Client: The site I am interested in has a tryptophan on one of its helices. The target is a polymerase beta nucleotidyltransferase domain-containing protein from Candidatus Yanofskybacteria, possibly just one domain of it, and the binder is a nanobody.

Target sequence: MVEQDIQKITDTIIEKFKPERIMLFGSRAWGSPNKDSDIDLFIVKDDRKKNTREMAIDLERILSDRDIPLDILVYKPEQITKRLAVNDQFIAKIWRDGKILYERQ

Starting nanobody: QVQLVESGGGLVQAGGSLRLSCTASGRTLSDLDVAWFRQAPGKEREFLATVLRRNGRKYYMDSVKGRFTISRDKGKNTVYLQMDSLKPEDTAVYYCTAVDPSGNPRVYWGQGTQVTVSS

Predicted starting complex, target first:
Amino acid sequence: MVEQDIQKITDTIIEKFKPERIMLFGSRAWGSPNKDSDIDLFIVKDDRKKNTREMAIDLERILSDRDIPLDILVYKPEQITKRLAVNDQFIAKIWRDGKILYERQ
Amino acid sequence: QVQLVESGGGLVQAGGSLRLSCTASGRTLSDLDVAWFRQAPGKEREFLATVLRRNGRKYYMDSVKGRFTISRDKGKNTVYLQMDSLKPEDTAVYYCTAVDPSGNPRVYWGQGTQVTVSS
């Protein structure tokens, strides 16, 4: 049910957005979710032209037909490197305890 | 035990060049994202540049773009920072950091190398 919704969302993002990595975070990754809990996704995309805001707009359009509460964060790989290096606790928590749904080979 | 050692710092005249090296033991640097930071006296650490492990892409802050170049030498397990057109405001301790961005992240820091740019 929720797992199938997560899989469908993940597959859509892979096909249309072509990210480097998709991670599940928040209560569904490390907490005690209920049926009303958001699906929290953390997406890494290496895009040479678009900034993070432009990429977030693209994702909203790709996922616009969903009636599922999503919380989506998009970062570039160099932002992840920078933030992990300085021990950003939010990013470090996601990397340590988040669930990898997809990683480009 | 993983260690990063920076070298190549020193005193240089404004407009000059230096090449910093970051050599690793205990891990292969091509398996890691590598970044350079610097810290001037009384200031917070400043991110400068990074080279990513997966595709080798390089990213630079605007303040150094066009003057600094990051590169890898896989044979020597070393990452370089070529610094050209140096300015007095580039004076700082320069740090190499390596980041394993896999599922349980690991971060390694060198001890730093001093760069001093005189007028």
């Amino acid at each position: 049910m929720v797992e199938q919704d997560i899989q469908k969302i993940t597959d859509t993002i892979i096909e249309k957005f072509k990210p480097e990595r998709i991670m599940l975070f928040g209560s569904r990754a490390w907490g005690s979710p209920n049926k009303d809990s958001d699906i929290d996704l953390f997406i890494v995309k290496d895009d040479r032209k678009k900034n993070t805001r432009e990429m977030a707009i693209d994702l909203e359009r790709i996922l616009s037909d969903r009636d599922i509460p999503l919380d989506i964060l998009v970062y570039k790989p160099e932002q992840i490197t920078k933030r992990l290096a300085v021990n950003d606790q939010f990013i470090a928590k996601i990397w340590r305890d988040g669930k990898i749904l997809y990683e480009r080979q | 035990q993983v260690q990063l050692v920076e070298s190549g710092g020193g005193l240089v005249q404004a407009g000059g060049s230096l090449r910093l090296s970051c050599t690793a033991s205990g891990r292969t640097l091509s398996d890691l994202d590598v970044a350079w930071f610097r810290q001037a006296p009384g200031k917070e650490r400043e991110f400068l540049a990074t080279v990513l492990r997966r595709n080798g892409r390089k990213y630079y802050m605007d303040s150094v773009k066009g003057r600094f170049t990051i590169s890898r030498d896989k044979g020597k397990n070393t990452v370089y920072l070529q610094m050209d057109s140096l300015k007095p405001e580039d004076t700082a301790v320069y740090y190499c950091t390596a980041v394993d961005p896999s599922g349980n992240p690991r971060v390694y820091w060198g001890q730093g190398t001093q760069v001093t740019v005189s007028s």

How do they fit together?

Consultant: That tryptophan is the target's Trp95, which joins Leu84 and Ala85 in a largely nonpolar patch covered by the nanobody's CDR3 and framework. CDR2 faces a charged area of the target around Glu20, Asp46 and Glu78. Numbering is sequential along each chain, with no antibody scheme. Mutations are always in the binder, and the partners I name for them are in the target. All structures and effects here come from a prediction model, and real binding may differ.

Client: What happens with aspartate 33 to tyrosine, leucine 52 to phenylalanine and tyrosine 59 to phenylalanine?

Consultant: That is a predicted loss, so the starting design remains the current lead. There, Asp33 in CDR1 hydrogen bonds to Thr81, while in CDR2, Leu52 rests on Pro77 and Tyr59 hydrogen bonds to Asp46. The mutant cannot be placed reliably, and no single mutation can be blamed.

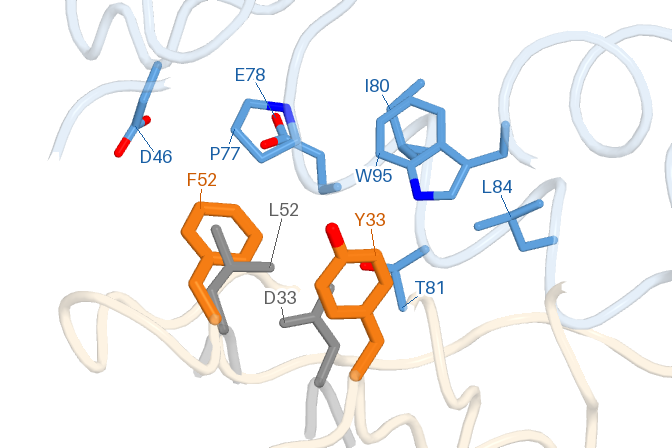
Aspartate 33 to tyrosine and leucine 52 to phenylalanine near the target's Pro77, Thr81 and Trp95, with old side chains gray, new ones orange and target residues blue. Only one of the repeated predictions is pictured each time, with dashes for its possible hydrogen bonds; the text goes by what most predictions agree on, which may be fewer bonds.

Client: And leucine 52 to tyrosine, arginine 57 to histidine and tyrosine 59 to phenylalanine?

Consultant: This mutant is predicted to stabilize the complex and becomes the current lead. Tyr52 keeps Pro77, adds contact with Asp46 and hydrogen bonds to Glu20. His57, also in CDR2, replaces a salt bridge to Asp46 with a hydrogen bond and no longer sets a full positive charge beside the target's Arg48. Phe59 loses its bond to Asp46 but still lies against Glu78. Broader packing and less repulsion may both help, though the credit cannot be divided.

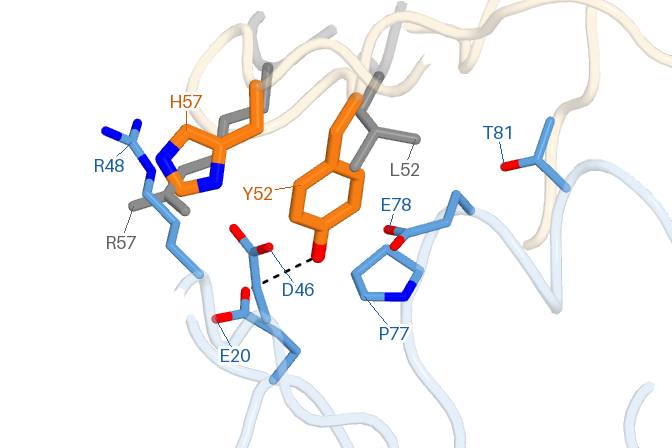
Arginine 57 to histidine and leucine 52 to tyrosine beside the target's Glu20, Asp46, Arg48 and Pro77.

Client: What about tyrosine 52 to leucine, phenylalanine 59 to tyrosine and proline 101 to tyrosine?

Consultant: It is about level by the score, and is not kept. Leu52 retreats to Pro77 alone, and Tyr59 recovers the bond to Asp46. In CDR3, Tyr101 gives up proline's backbone bonds to Arg21 and Trp95, but lies against Ile80, Leu84 and Trp95 and bonds to Thr81. Gains and losses may cancel.

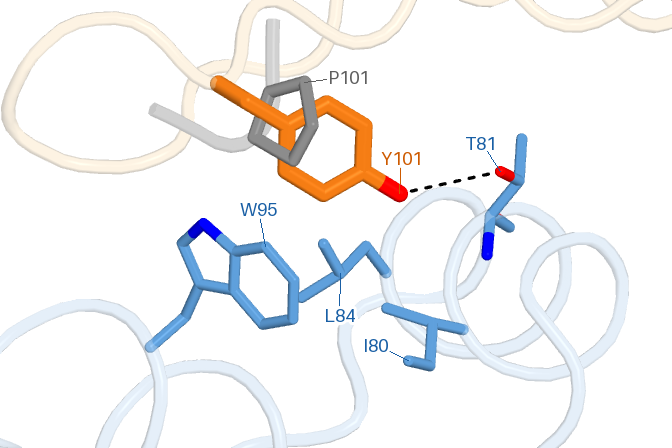
Proline 101 to tyrosine among the target's Ile80, Thr81, Leu84 and Trp95.

Client: How about arginine 53 to asparagine, arginine 54 to asparagine and valine 107 to leucine?

Consultant: A large predicted loss results, with no dependable binding position. In the current lead, the CDR2 residues Arg53 and Arg54 form salt bridges with the target's Glu103 and Glu20 respectively, which neutral asparagines cannot replace. The mutation at Val107, which covers Leu84 and Ala85 from CDR3, could also contribute.

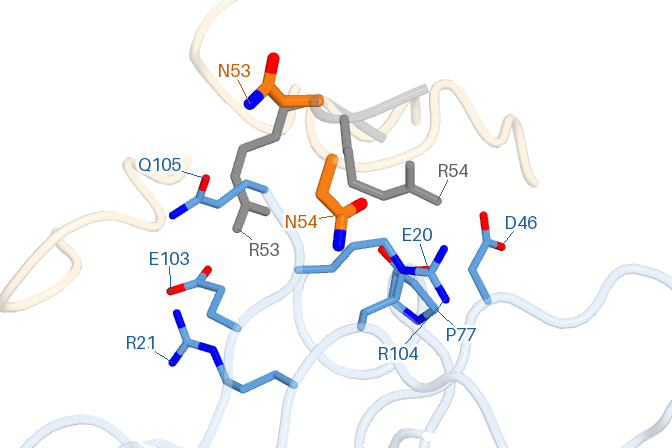
Arginine 53 to asparagine and arginine 54 to asparagine, overlaid on the earlier pose near the target's Glu20, Arg21 and Glu103.

Client: What does valine 107 to proline do alone?

Consultant: It is predicted to destabilize the complex greatly. Proline restricts the backbone where valine meets Leu84 and Ala85, which might disturb this version of CDR3, but the model is too unsure of the placement to show a cause.

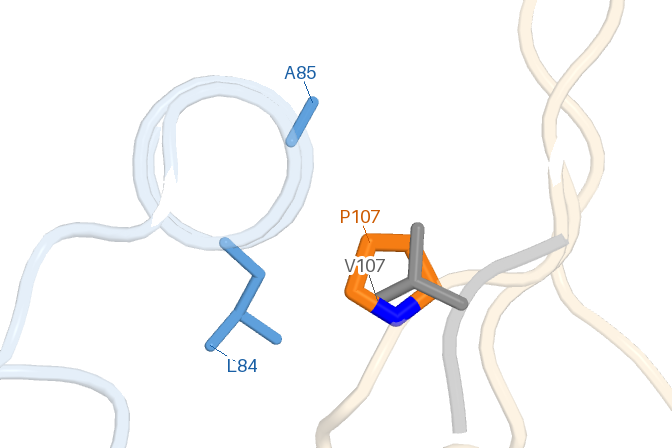
Valine 107 to proline beside the target's Leu84 and Ala85.

Client: And phenylalanine 59 to lysine with proline 101 to valine?

Consultant: That pair is far inferior by the score. It removes the ring lying on Glu78 and alters the residue against Trp95. With the resulting arrangement uncertain, either could be responsible.

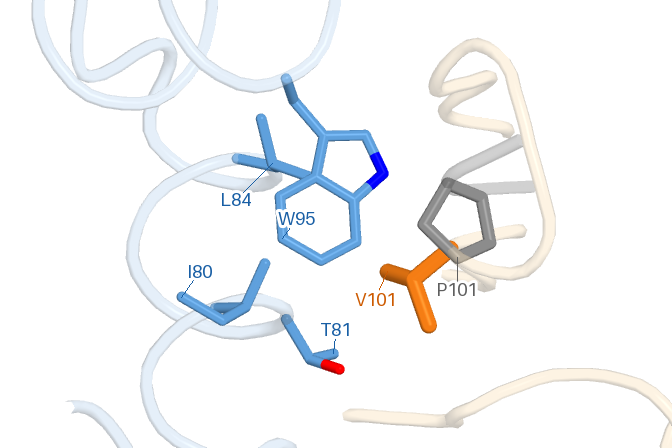
Proline 101 to valine near the target's Leu84 and Trp95.

Client: What about proline 101 to valine with valine 107 to proline?

Consultant: Together they give a predicted gain, and both enter the current lead. Val101 keeps the packing and backbone bond with Trp95 but loses the bond to Arg21. Pro107 touches Ala85 and lets go of Leu84. These contacts do not explain the gain. Since Pro107 fares badly alone, I infer that the loop accepts it only in certain contexts, here once the proline at 101 is gone.

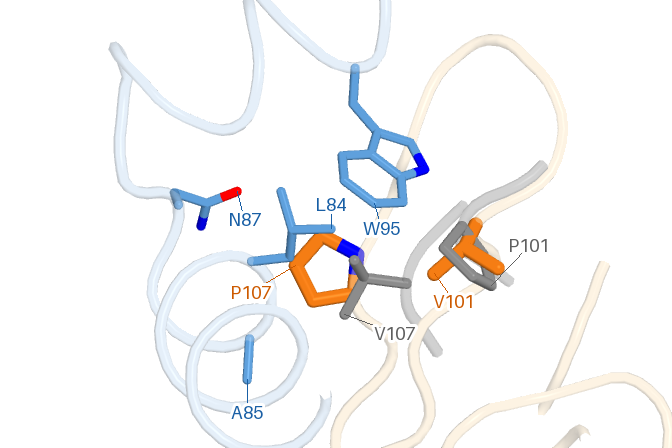
Proline 101 to valine and valine 107 to proline by the target's Leu84, Ala85, Asn87 and Trp95.

Client: How does arginine 54 to isoleucine fare?

Consultant: It brings a large predicted loss and no trustworthy placement. Arg54 pairs with Glu20 and lies against the target's Arg104 despite their like charges. A branched hydrocarbon cannot form that salt bridge and probably suits these charged surroundings poorly.

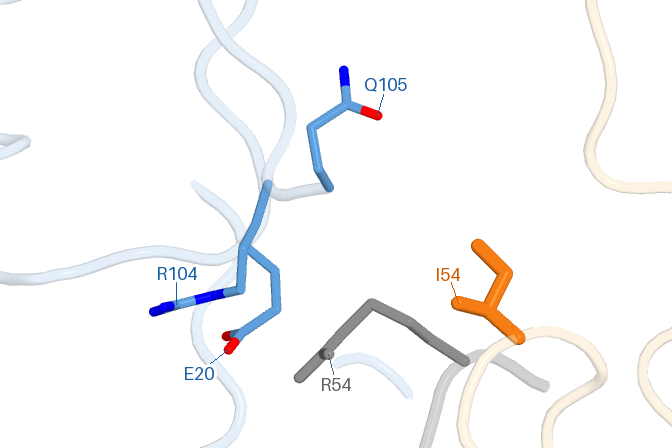
Arginine 54 to isoleucine near the target's Glu20, Arg104 and Gln105.

Client: And phenylalanine 59 to lysine, serine 102 to glycine and glycine 103 to proline?

Consultant: These are predicted to destabilize the complex severely, leaving its geometry unresolved. Phe59 covers Glu78 in the current lead, whereas in CDR3, Ser102 has no lasting partner and Gly103 only grazes Trp95 and Arg96. Losing the ring or reshaping the loop could each matter.

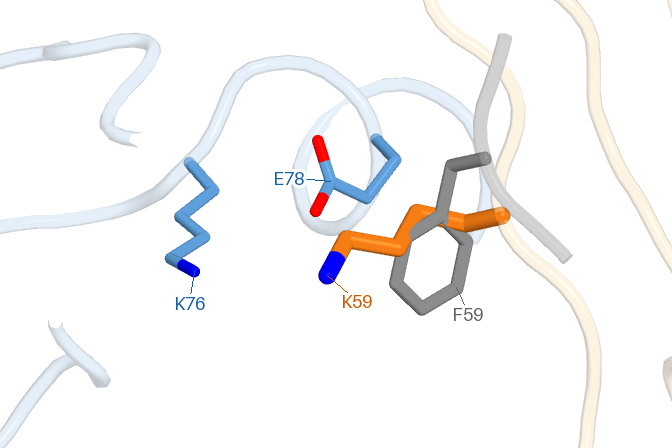
Phenylalanine 59 to lysine near the target's Lys76 and Glu78.

Client: What about phenylalanine 59 to tyrosine by itself?

Consultant: It is inferior by the score. The ring still lies on Glu78, but the added hydroxyl makes no bond to Asp46 in this design, and the binder's Arg54 shifts its contacts. An unpaired hydroxyl may carry a cost, though the contacts give no clear answer.

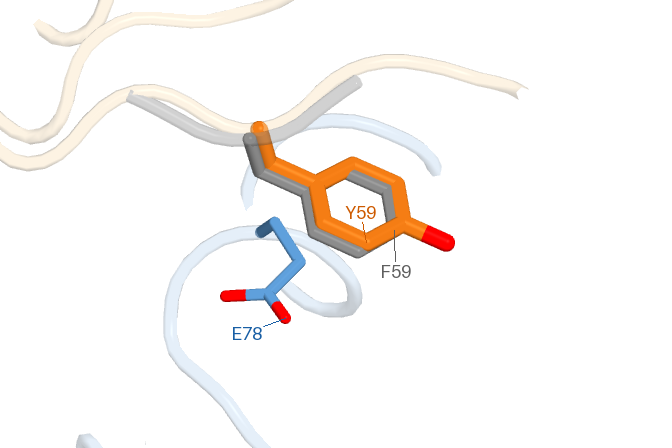
Phenylalanine 59 to tyrosine beside the target's Glu78.

Client: Suppose we combine tyrosine 52 to leucine, phenylalanine 59 to lysine and glycine 103 to proline?

Consultant: The predicted loss is large. Leu52 keeps only Pro77, giving up Glu20 and Asp46, while Pro103 skims Trp95 and Arg96 as glycine does. Lys59 stays against Glu78 and gains a salt bridge to Asp46, so an attractive new charge pair is not enough to offset the rest.

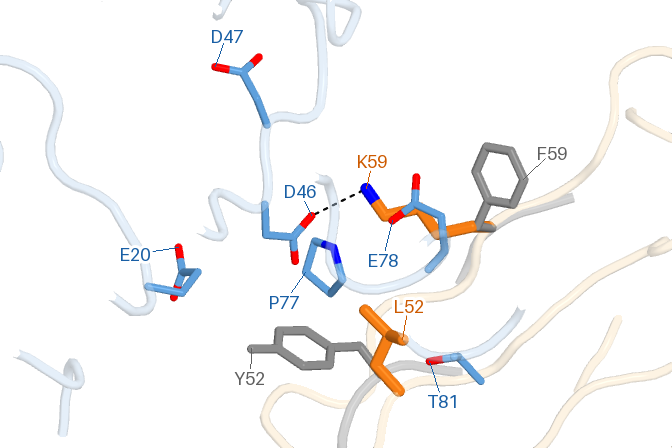
Tyrosine 52 to leucine and phenylalanine 59 to lysine near the target's Glu20, Asp46, Pro77 and Glu78.

Client: And threonine 50 to lysine, arginine 54 to methionine and proline 107 to serine?

Consultant: This mutant is far inferior by the score and has no convincing docked position. It alters Thr50 in CDR2, which touches Glu78, and Pro107 against Ala85. Methionine is long like arginine but cannot form the salt bridge to Glu20, which is one possible cause.

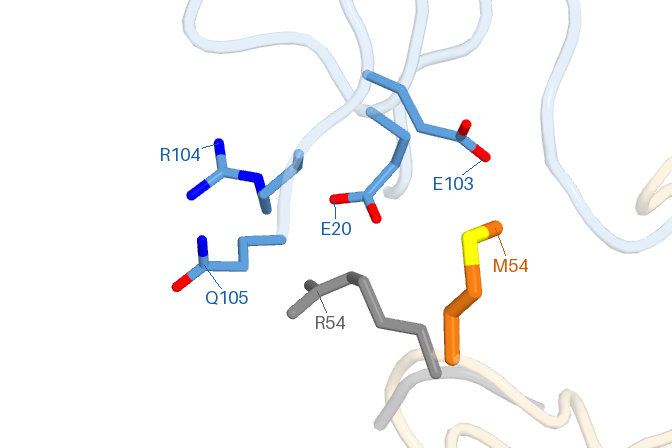
Arginine 54 to methionine, overlaid on the earlier pose near the target's Glu20, Glu103 and Arg104.

Client: What does serine 102 to glycine do alone?

Consultant: Essentially no change is predicted, and the current lead stands. Serine has no consistent target contact and glycine merely brushes Trp95, so this side chain seems to contribute little.

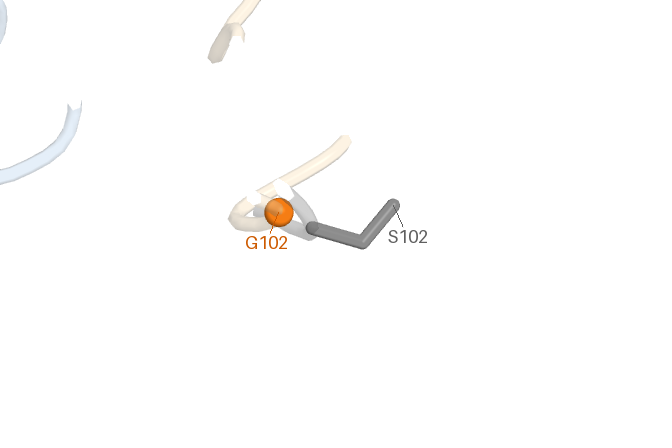
Serine 102 to glycine, with no target residue near enough to be drawn.

Client: And glycine 103 to proline alone?

Consultant: That is a large predicted loss, with no reliable placement. Gly103 hardly meets Trp95 and Arg96, so lost packing is an unlikely cause. Glycine allows backbone angles that proline forbids, and CDR3 may need them. This mutation could also account for the poor showing of the earlier mutants containing it.

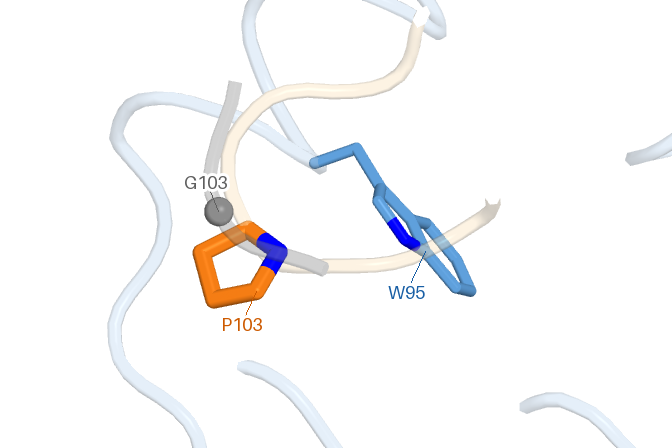
Glycine 103 to proline near the target's Trp95.

Client: How about phenylalanine 59 to valine with glycine 103 to valine?

Consultant: They are predicted to destabilize the complex sharply, and the model settles on no clear arrangement. Valine offers less surface to Glu78 at 59 and less backbone freedom at 103. The two effects cannot be separated.

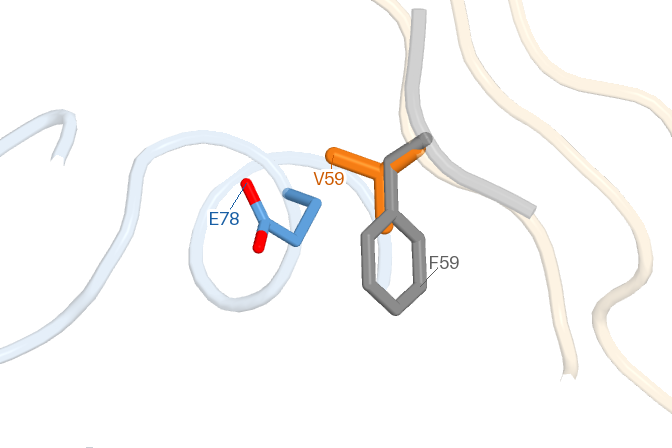
Phenylalanine 59 to valine, overlaid on the earlier pose beside the target's Glu78.

Client: What about aspartate 33 to tyrosine by itself?

Consultant: It is superior by the score and becomes the current lead. Aspartate reaches only Thr81, whereas tyrosine spreads over Ile80, Thr81 and Leu84 and hydrogen bonds to Trp95, although the binder's Val101 loses its backbone bond there. A ring with a polar tip seems well matched to this mostly nonpolar surface. The first mutant also carries Tyr33, so its loss probably reflects the accompanying mutations or the different background.

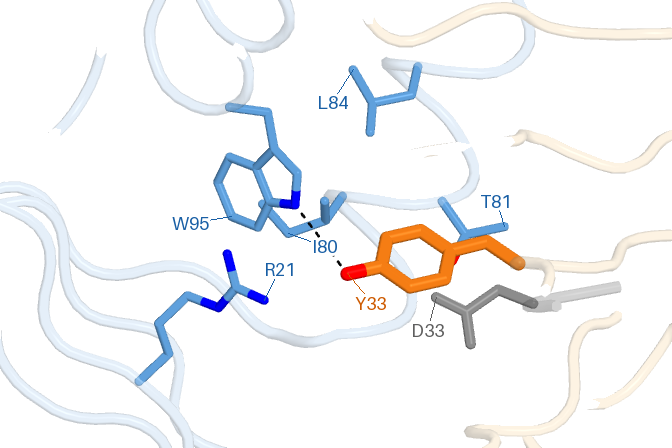
Aspartate 33 to tyrosine among the target's Ile80, Thr81, Leu84 and Trp95.

Client: And tyrosine 33 to threonine with tyrosine 52 to asparagine?

Consultant: A large predicted loss follows. Thr33 touches only Thr81, and Asn52 bonds to Asp46 but abandons Glu20 and Pro77. The binder's Arg54 also loses its salt bridge to Glu20. The smaller side chains apparently cannot span the surfaces that the rings cover.

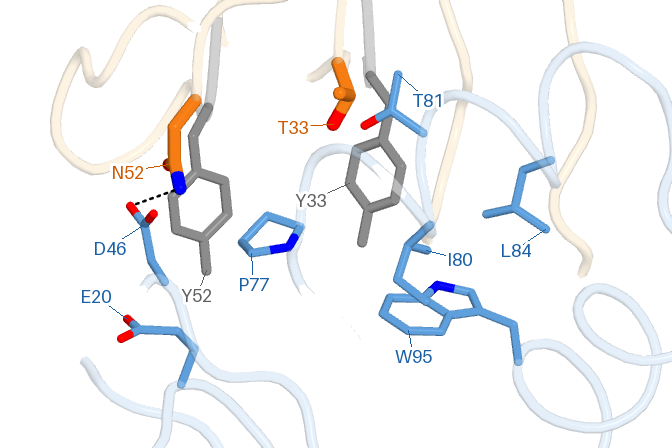
Tyrosine 33 to threonine and tyrosine 52 to asparagine near the target's Glu20, Asp46, Thr81 and Trp95.

Client: How does phenylalanine 59 to leucine do?

Consultant: It is far inferior by the score, with its placement left in doubt. Leucine is nonpolar too, so the contact with Glu78 seems to need the size or flat face of a ring. That fits tyrosine's milder loss.

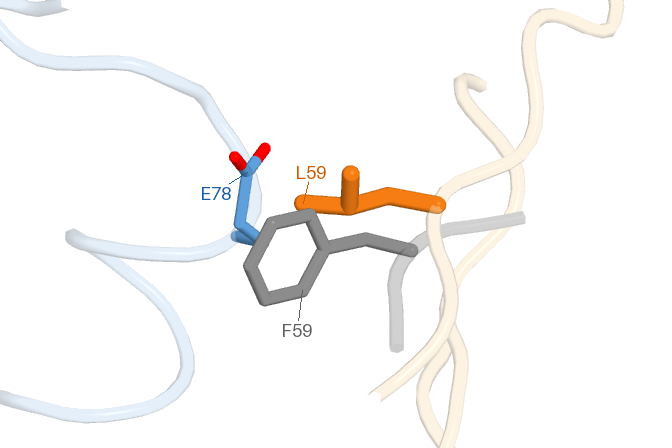
Phenylalanine 59 to leucine beside the target's Glu78.

Client: And arginine 54 to serine?

Consultant: It is predicted to destabilize the complex and is not kept. Serine scarcely reaches Glu20, so the salt bridge disappears, and the binder's Tyr52 switches from Glu20 to Glu78. A small polar residue seems easier to accommodate than isoleucine, but it still does not replace arginine.

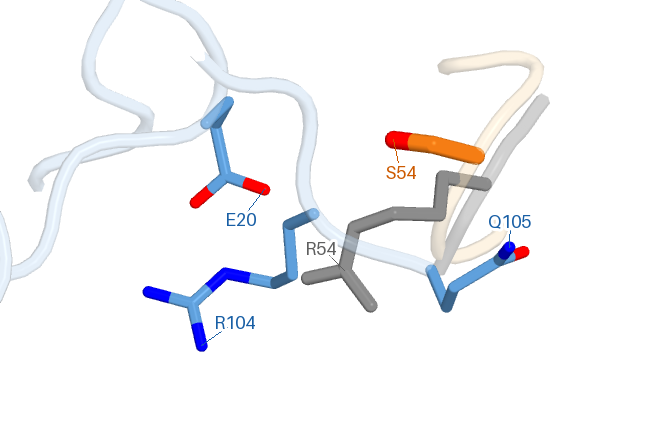
Arginine 54 to serine near the target's Glu20, Arg104 and Gln105.

Client: Which design is best overall?

Consultant: The one carrying Tyr33, Tyr52, His57, Phe59, Val101 and Pro107. It is far superior to the start by the score, and its interface is predicted with confidence.

Its sequence is: QVQLVESGGGLVQAGGSLRLSCTASGRTLSDLYVAWFRQAPGKEREFLATVYRRNGHKFYMDSVKGRFTISRDKGKNTVYLQMDSLKPEDTAVYYCTAVDVSGNPRPYWGQGTQVTVSS

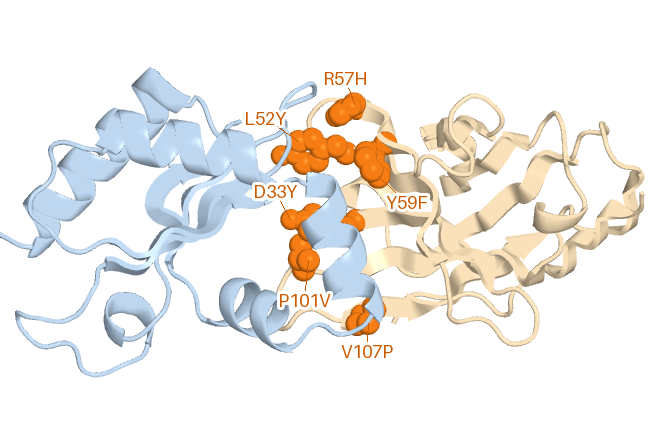
The whole final complex, with the target pale blue, the binder pale orange and side chains that differ from the start as orange spheres.

Client: So what does this target want from a binder?

Consultant: On the helical patch, the predictions favor tyrosine at binder position 33, covering Ile80, Thr81 and Leu84 and bonding to Trp95. They favor nonpolar CDR3 residues beside it, with Val101 on Trp95 and Pro107 on Ala85 adopted as a pair. The binder's Phe37, Val99, Pro105 and Trp109 also cover this patch, though no mutant tests them.

On the charged side, they favor arginine at 54 to pair with Glu20 and phenylalanine at 59 against Glu78. Tyr52, spanning Glu20, Asp46 and Pro77, and His57, bonding to Asp46, are supported only in combination.

They argue against removing the charge at 54, losing the ring at 59, shrinking both tyrosines at 33 and 52, or replacing the binder's Gly103 with proline, however little that glycine touches the target.